# Substitutions in a minibinder against a bacterial KTSC domain-containing protein

The target was a bacterial KTSC domain-containing protein: MHTYKNEAENSGVSAYEIGTDFIIIEFEDTNRYLYTYQSTGKEHIEQMKILAITGQGLATYINQHVREHYAEKLT

The starting minibinder was: GKNDKKDDKIKAIKKFLIDILKDLMGMKSDLEEKAKDNKNDKDKKAIVKFLDDIMDALYGILEKIMELLDS

Predicted complex (target, then binder):
């Protein structure tokens, strides 16, 4: 997993892992969630990849647009 | 300053790359939607895989661009 660069936000996201049709997000409480095209939607997944790599607004985006629509809680 | 102009160019490349990624996602989404009507459409599936590979490479480049902006 890659460390999430939290540019000017207190986001609660600590790490991410990107695949072709998925993203895994680790939050600072150590919980990990799998988001996929099927569970979350392609447009949200691709936007989350951009936000994860640029380090801005990922947790806010999840809270406002994605909420609990993950495929699986991994931890 | 000189570093300001370099950063501006790198930020422009960042924006251009993000715009390309969004355009490719739209094309991929359109092809995937059309492929649902014909599950054995090998040509559309091959183009989708090609777009997947390109987008994965562009995300890798975006990561490198972010490293340059942080330096």
């Amino acid at each position: 997993m890659h460390t999430y660069k939290n540019e000017a936000e207190n986001s609660g996201v600590s790490a991410y892992e990107i695949g072709t049709d998925f993203i895994i997000i680790e939050f600072e409480d150590t919980n990990r969630y799998l988001y996929t095209y099927q569970s979350t939607g392609k447009e949200h997944i691709e936007q989350m990849k951009i936000l994860a790599i640029t380090g801005q607004g990922l947790a806010t985006y999840i809270n406002q647009h994605v909420r609990e629509h993950y495929a699986e809680k991994l931890t | 300053g000189k570093n300001d102009k370099k950063d501006d160019k790198i930020k422009a490349i960042k924006k251009f790359l993000i715009d390309i990624l969004k355009d490719l996602m739209g094309m991929k989404s359109d092809l995937e939607e059309k492929a649902k009507d014909n599950k054995n459409d090998k040509d559309k599936k091959a183009i989708v895989k090609f777009l997947d590979d390109i987008m994965d490479a562009l995300y890798g480049i975006l990561e490198k661009i972010m490293e340059l902006l942080d330096s």

All structures and binding effects here are computed estimates that would need confirming by experiment.

## The middle of helix 2

The double mutant D52G/Y59I was predicted to bind far more weakly than the starting design and was dropped. The binder's Asp52 had rested against target Thr20. Its Tyr59 had lain across target Lys49, Ile50 and Ile53, hydrogen bonding to both the backbone and side chain of Glu46. The mutant could not be placed reliably on the target. Isoleucine lacks tyrosine's ring and hydroxyl, and glycine tends to loosen a helix, so either substitution could have been responsible.

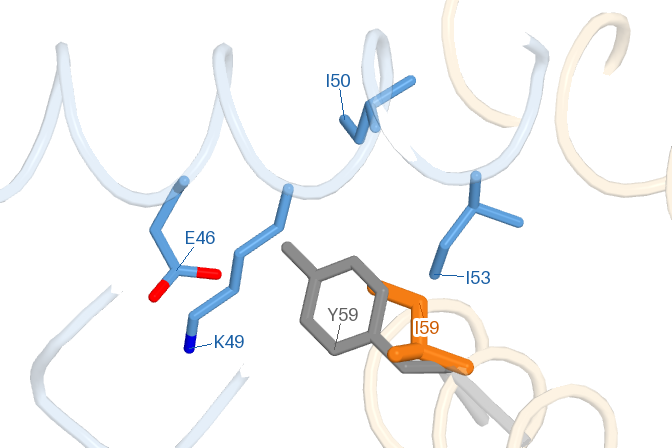
Y59I beside target Glu46, Lys49, Ile50 and Ile53, with the old side chain gray, the new one orange and target residues blue. These views use one predicted model apiece and draw its polar contacts as dashes; the text goes by what most predictions agree on, which may be fewer bonds.

What E63V did to predicted binding, relative to the starting design, was reduce it sharply. The binder's Glu63 had leaned on target Ile53, whereas valine touched target His2 instead. A short, branched side chain may have been unable to cover Ile53 as glutamate's longer stem did.

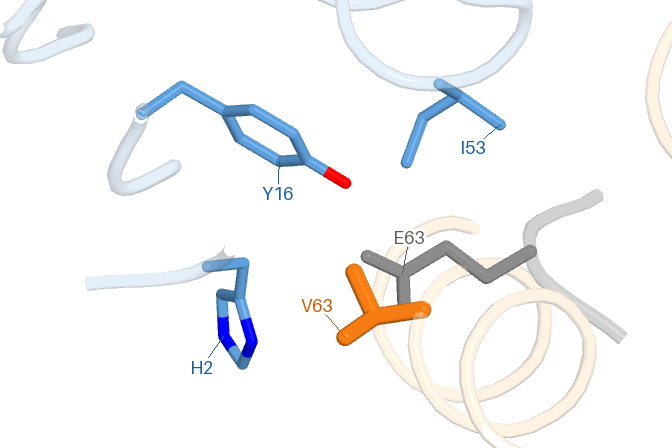
E63V with target His2, Tyr16 and Ile53.

## Helix 1 and the end of helix 2

Mutant K28D came out as affinity-lowering in the prediction. The binder's Lys28 had touched and hydrogen bonded to target Tyr37, while aspartate formed a salt bridge with target Lys42. Elsewhere on the binder, Asp52 also paired with Lys42, and Tyr59 took over from Met55 in packing against target Glu46. The new charge pairs apparently did not repay what was lost.

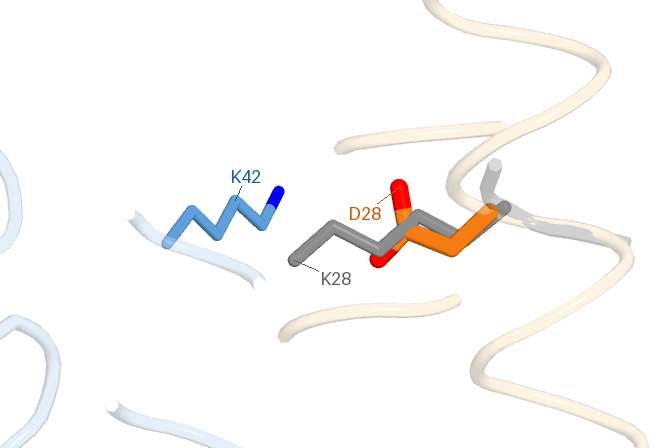
K28D near target Lys42, with the old binder laid onto the new pose.

Together, L62M and D70N greatly impaired modelled binding. Methionine kept leucine's contact with target Ile53, but asparagine gave up aspartate's salt bridge to target Lys5 and only grazed that residue. The binder's Met66, lying between the substituted positions, also came away from target Ile53 and Thr54. That lost packing may have mattered, though it could not be assigned to either substitution.

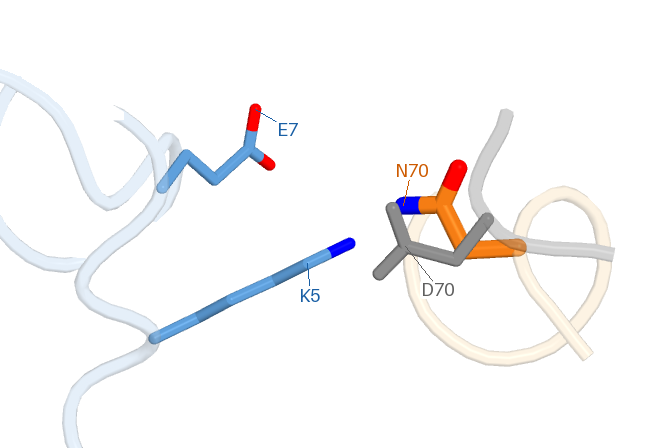
D70N with target Lys5 and Glu7.

## Along the face of helix 2

Relative to the best design so far, still the starting sequence, M55K did essentially nothing to predicted binding and was not kept. Like methionine, lysine lay against target Glu46, and it added a salt bridge there. It also brought its positive charge close to target Lys49, so attraction and repulsion may have cancelled.

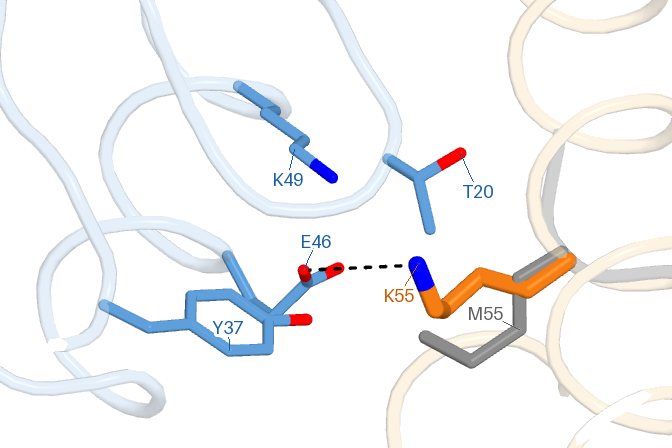
M55K among target Thr20, Tyr37, Glu46 and Lys49.

Mutant Y59R/E63M was computed to be strongly affinity-lowering. Arginine replaced tyrosine's hydrogen bonds to target Glu46 with a salt bridge, lost touch with Ile50 and sat near the like charge of Lys49. Methionine contacted target His2 as well as Ile53, and the binder's Asp56 lost its hydrogen bond to target Thr20. Arginine was plausibly a poor stand-in for an aromatic ring, but removing Glu63 could also have been costly.

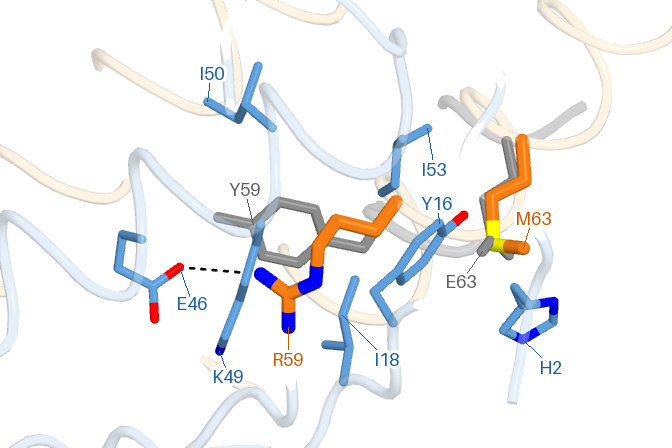
Y59R and E63M with target residues including His2, Glu46, Lys49, Ile50 and Ile53.

D70L left predicted binding about where it was and was not adopted. The binder's Asp70 had paired with target Lys5 while sitting near the negative charge of target Glu7, and leucine made no lasting contact. Losing an attraction and a repulsion together probably made little net difference.

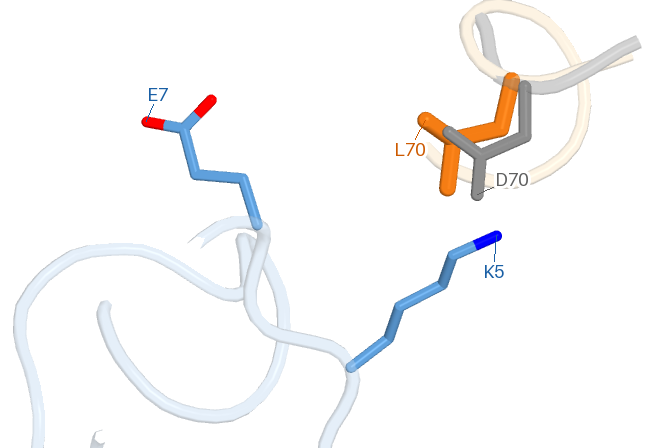
D70L with target Lys5 and Glu7.

## Polar positions on both helices

The net effect of K28E/S29N on modelled binding was negligible, and the starting design stayed in place. The binder's position 28 exchanged target Tyr37 for packing and a salt bridge with target Lys42, while position 29 went from brushing target Glu43 to brushing Lys42. The binder's Lys14 also reached target Thr54. Glutamate's extra length may have suited Lys42 better than aspartate had, although the accompanying S29N clouded that comparison.

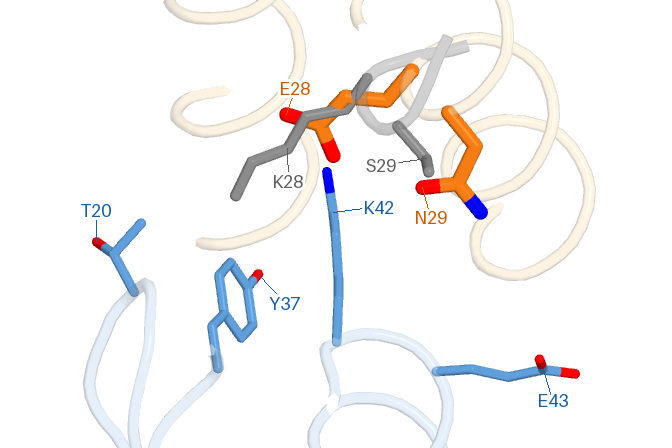
K28E and S29N with target Thr20, Tyr37, Lys42 and Glu43.

Mutant E63V/D70L had a much lower predicted affinity. It removed the side chains that had met target Ile53 and Lys5, and no dependable bound arrangement emerged. Since D70L alone had been neutral and E63V alone very damaging, the valine was the likely cause.

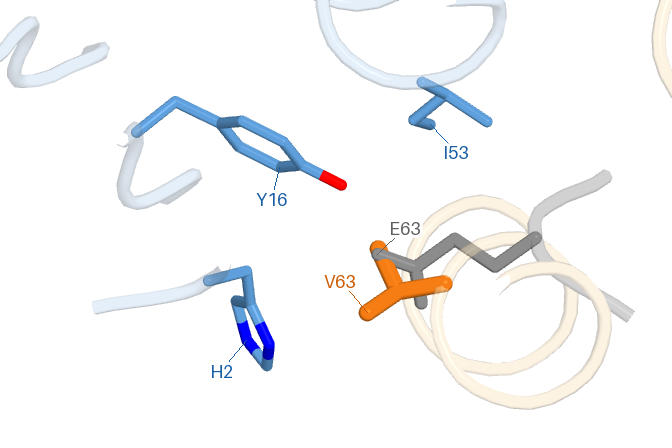
E63V beside target His2, Tyr16 and Ile53.

E67D improved predicted binding, and this mutant became the best design so far. The binder's Glu67 had made no persistent contact, whereas aspartate formed a salt bridge with target Lys5. The charge was unchanged, so the gain was probably geometric, with the shorter, less flexible side chain holding its carboxylate where the lysine could meet it.

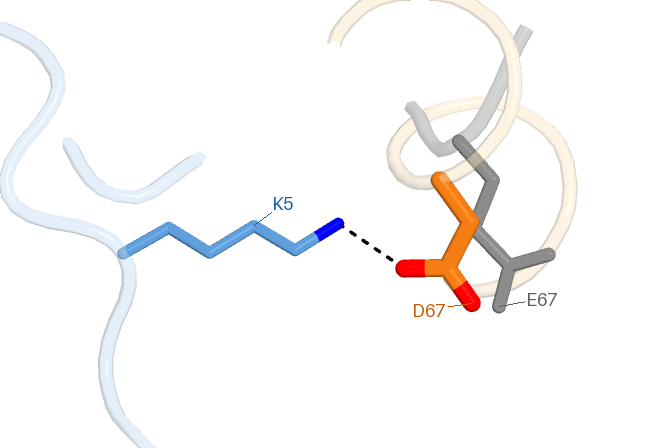
E67D with target Lys5.

What L62I/E63R did, on top of E67D, was cut predicted binding severely. In the E67D design, the binder's Leu62 and Glu63 both touched target Ile53, and Glu63 also hydrogen bonded to target Tyr16. The mutant gave no trustworthy complex to inspect. The charge reversal could have upset this patch, as could isoleucine's branching near the backbone.

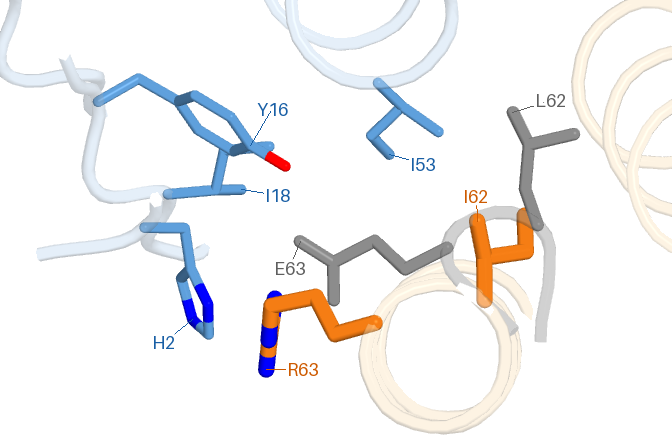
E63R and L62I with target His2, Tyr16, Ile18 and Ile53.

Mutant E32D was predicted to be affinity-preserving and was not carried forward. Either acid at this helix 1 position formed a salt bridge with target Lys42, and the binder's Tyr59 gained contact with target Ile50. Side-chain length seemed to matter less here than at position 67.

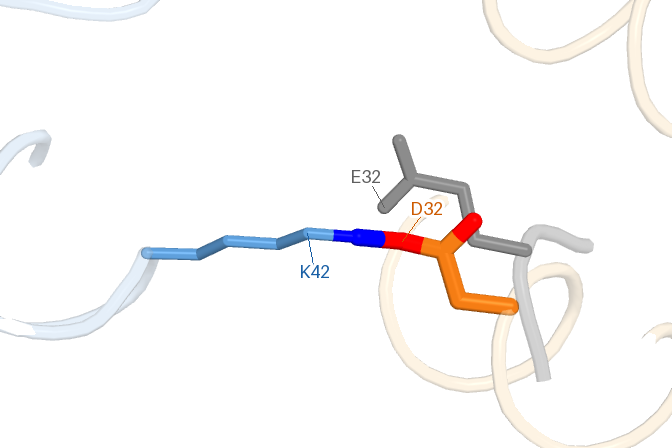
E32D with target Lys42.

## Around target Ile53

E63V, now made in the E67D design, badly impaired computed binding. The mutant found no convincing position on the target. Valine's side chain could not make glutamate's hydrogen bond to target Tyr16 and had less reach toward Ile53, which offered a plausible explanation.

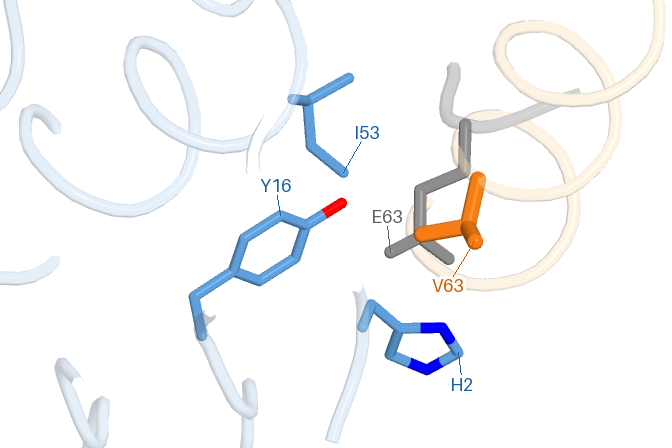
E63V near target His2, Tyr16 and Ile53.

Relative to the best design so far, E63M reduced predicted binding steeply. Methionine touched target His2, Tyr16 and Ile53, but the hydrogen bond to Tyr16 was gone and the binder shifted. Its Ile18 moved from target Ile50 to Ile53 and Thr54, and its Leu21 settled against Ile50. Its Lys28 lost the hydrogen bond to target Tyr37, and its Asp52 left target Thr20. Glutamate's polar tip may therefore have helped hold the whole interface in register.

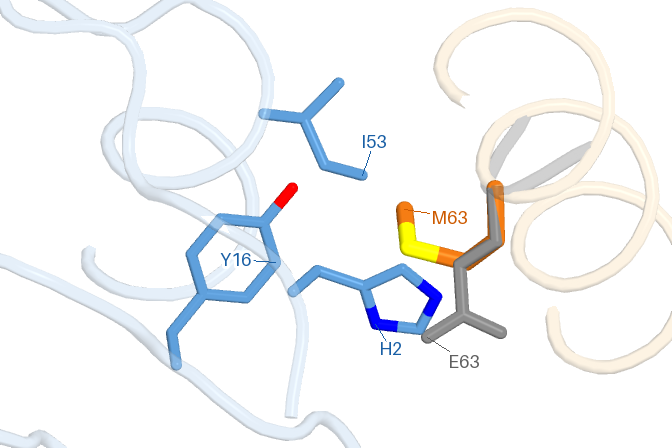
E63M with target His2, Tyr16 and Ile53, the old binder laid onto the new pose.

Mutant M66L/D70E was modelled as strongly affinity-lowering. The binder's Met66 had covered target Ile53 and Thr54, and its Asp70 had paired with target Lys5, but the mutant's placement was too uncertain to read new contacts. The earlier tolerance of D70L cast suspicion on M66L, although neither substitution in this pair was tested alone.

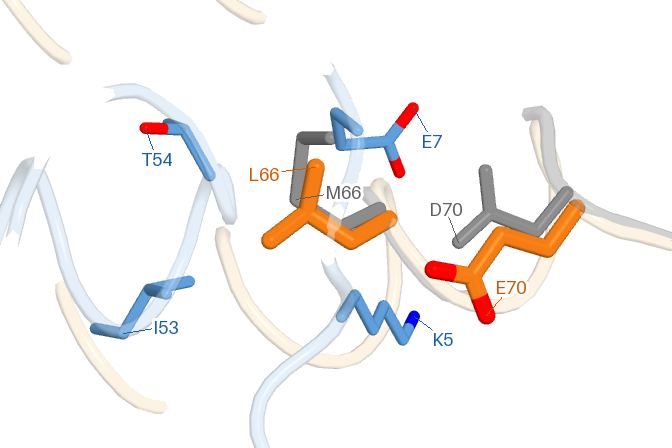
M66L and D70E with target Lys5, Glu7, Ile53 and Thr54, the mutant laid onto the earlier design's pose.

## Along the target helix, from Glu46 to Thr54

M25I/D52Q strengthened predicted binding, and both substitutions joined E67D in the best design so far. Isoleucine packed against target Glu46 as methionine had. Glutamine kept aspartate's contact with target Thr20 and added hydrogen bonds to target Tyr37 and Glu46. The binder's Ser29 gained packing and a hydrogen bond with target Glu43, and its Glu32 settled against target Lys42, while its Lys22 and Asp56 lost packing against target Ile50 and Thr20, respectively. A longer, neutral amide can donate a hydrogen bond to Glu46 where a carboxylate cannot, which may explain the gain, but the effects of the two substitutions were not separated.

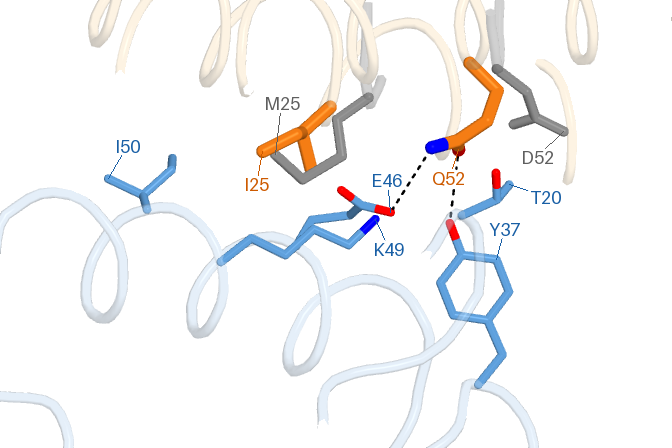
D52Q and M25I with target Thr20, Tyr37, Glu46, Lys49 and Ile50.

What M66Q did to this design's predicted binding was weaken it, so methionine stayed. Glutamine still touched target Ile53 and Thr54 but lost methionine's contact with target Lys5. The binder's Glu63 also lost its hydrogen bond to target Tyr16, although its Tyr59 gained packing against target Glu46. A polar amide was probably less suited than methionine to lying over Ile53.

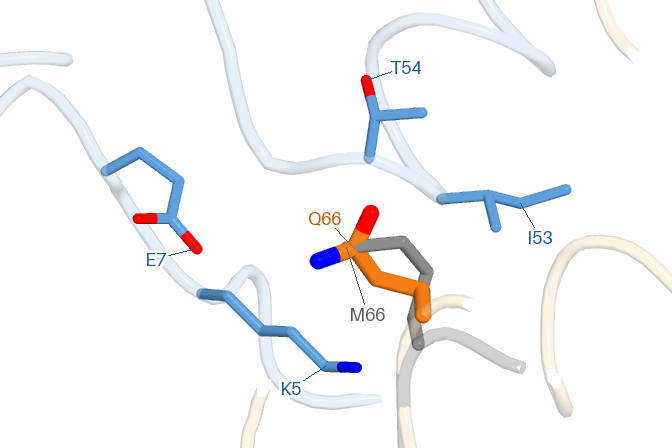
M66Q with target Lys5, Glu7, Ile53 and Thr54.

## The whole interface

The best design overall carried M25I, D52Q and E67D. It was predicted to bind far better than the starting design, with a confidently modelled interface.

Its sequence was: GKNDKKDDKIKAIKKFLIDILKDLIGMKSDLEEKAKDNKNDKDKKAIVKFLQDIMDALYGILEKIMDLLDS

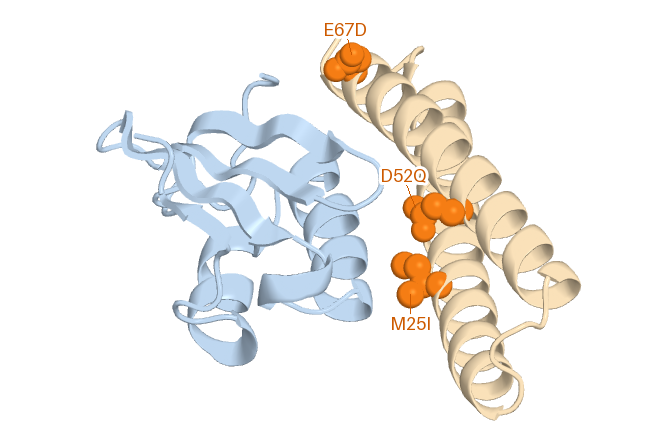
The final complex, with the target pale blue, the binder pale orange and the side chains changed by M25I, D52Q and E67D as orange spheres.

The predictions favored a binder whose helix 2 surrounded target Ile53 with Tyr59, Leu62, Glu63 and Met66. Tyrosine and glutamate combined that packing with hydrogen bonds to target Glu46 and Tyr16, respectively, while leucine and methionine supplied nonpolar surface. Every mutant that altered this group lost predicted affinity, although only positions 63 and 66 were tested singly.

Around that core, the predictions favored a short acid at binder position 67 for target Lys5, and a neutral hydrogen-bonding glutamine at 52 together with isoleucine at 25. Either acid served at 32, and lysine at 55 or leucine at 70 was tolerated. They argued against valine or methionine at 63, glutamine at 66 and aspartate at 28, and against assuming that a new salt bridge would help when it displaced other contacts or sat beside a like charge.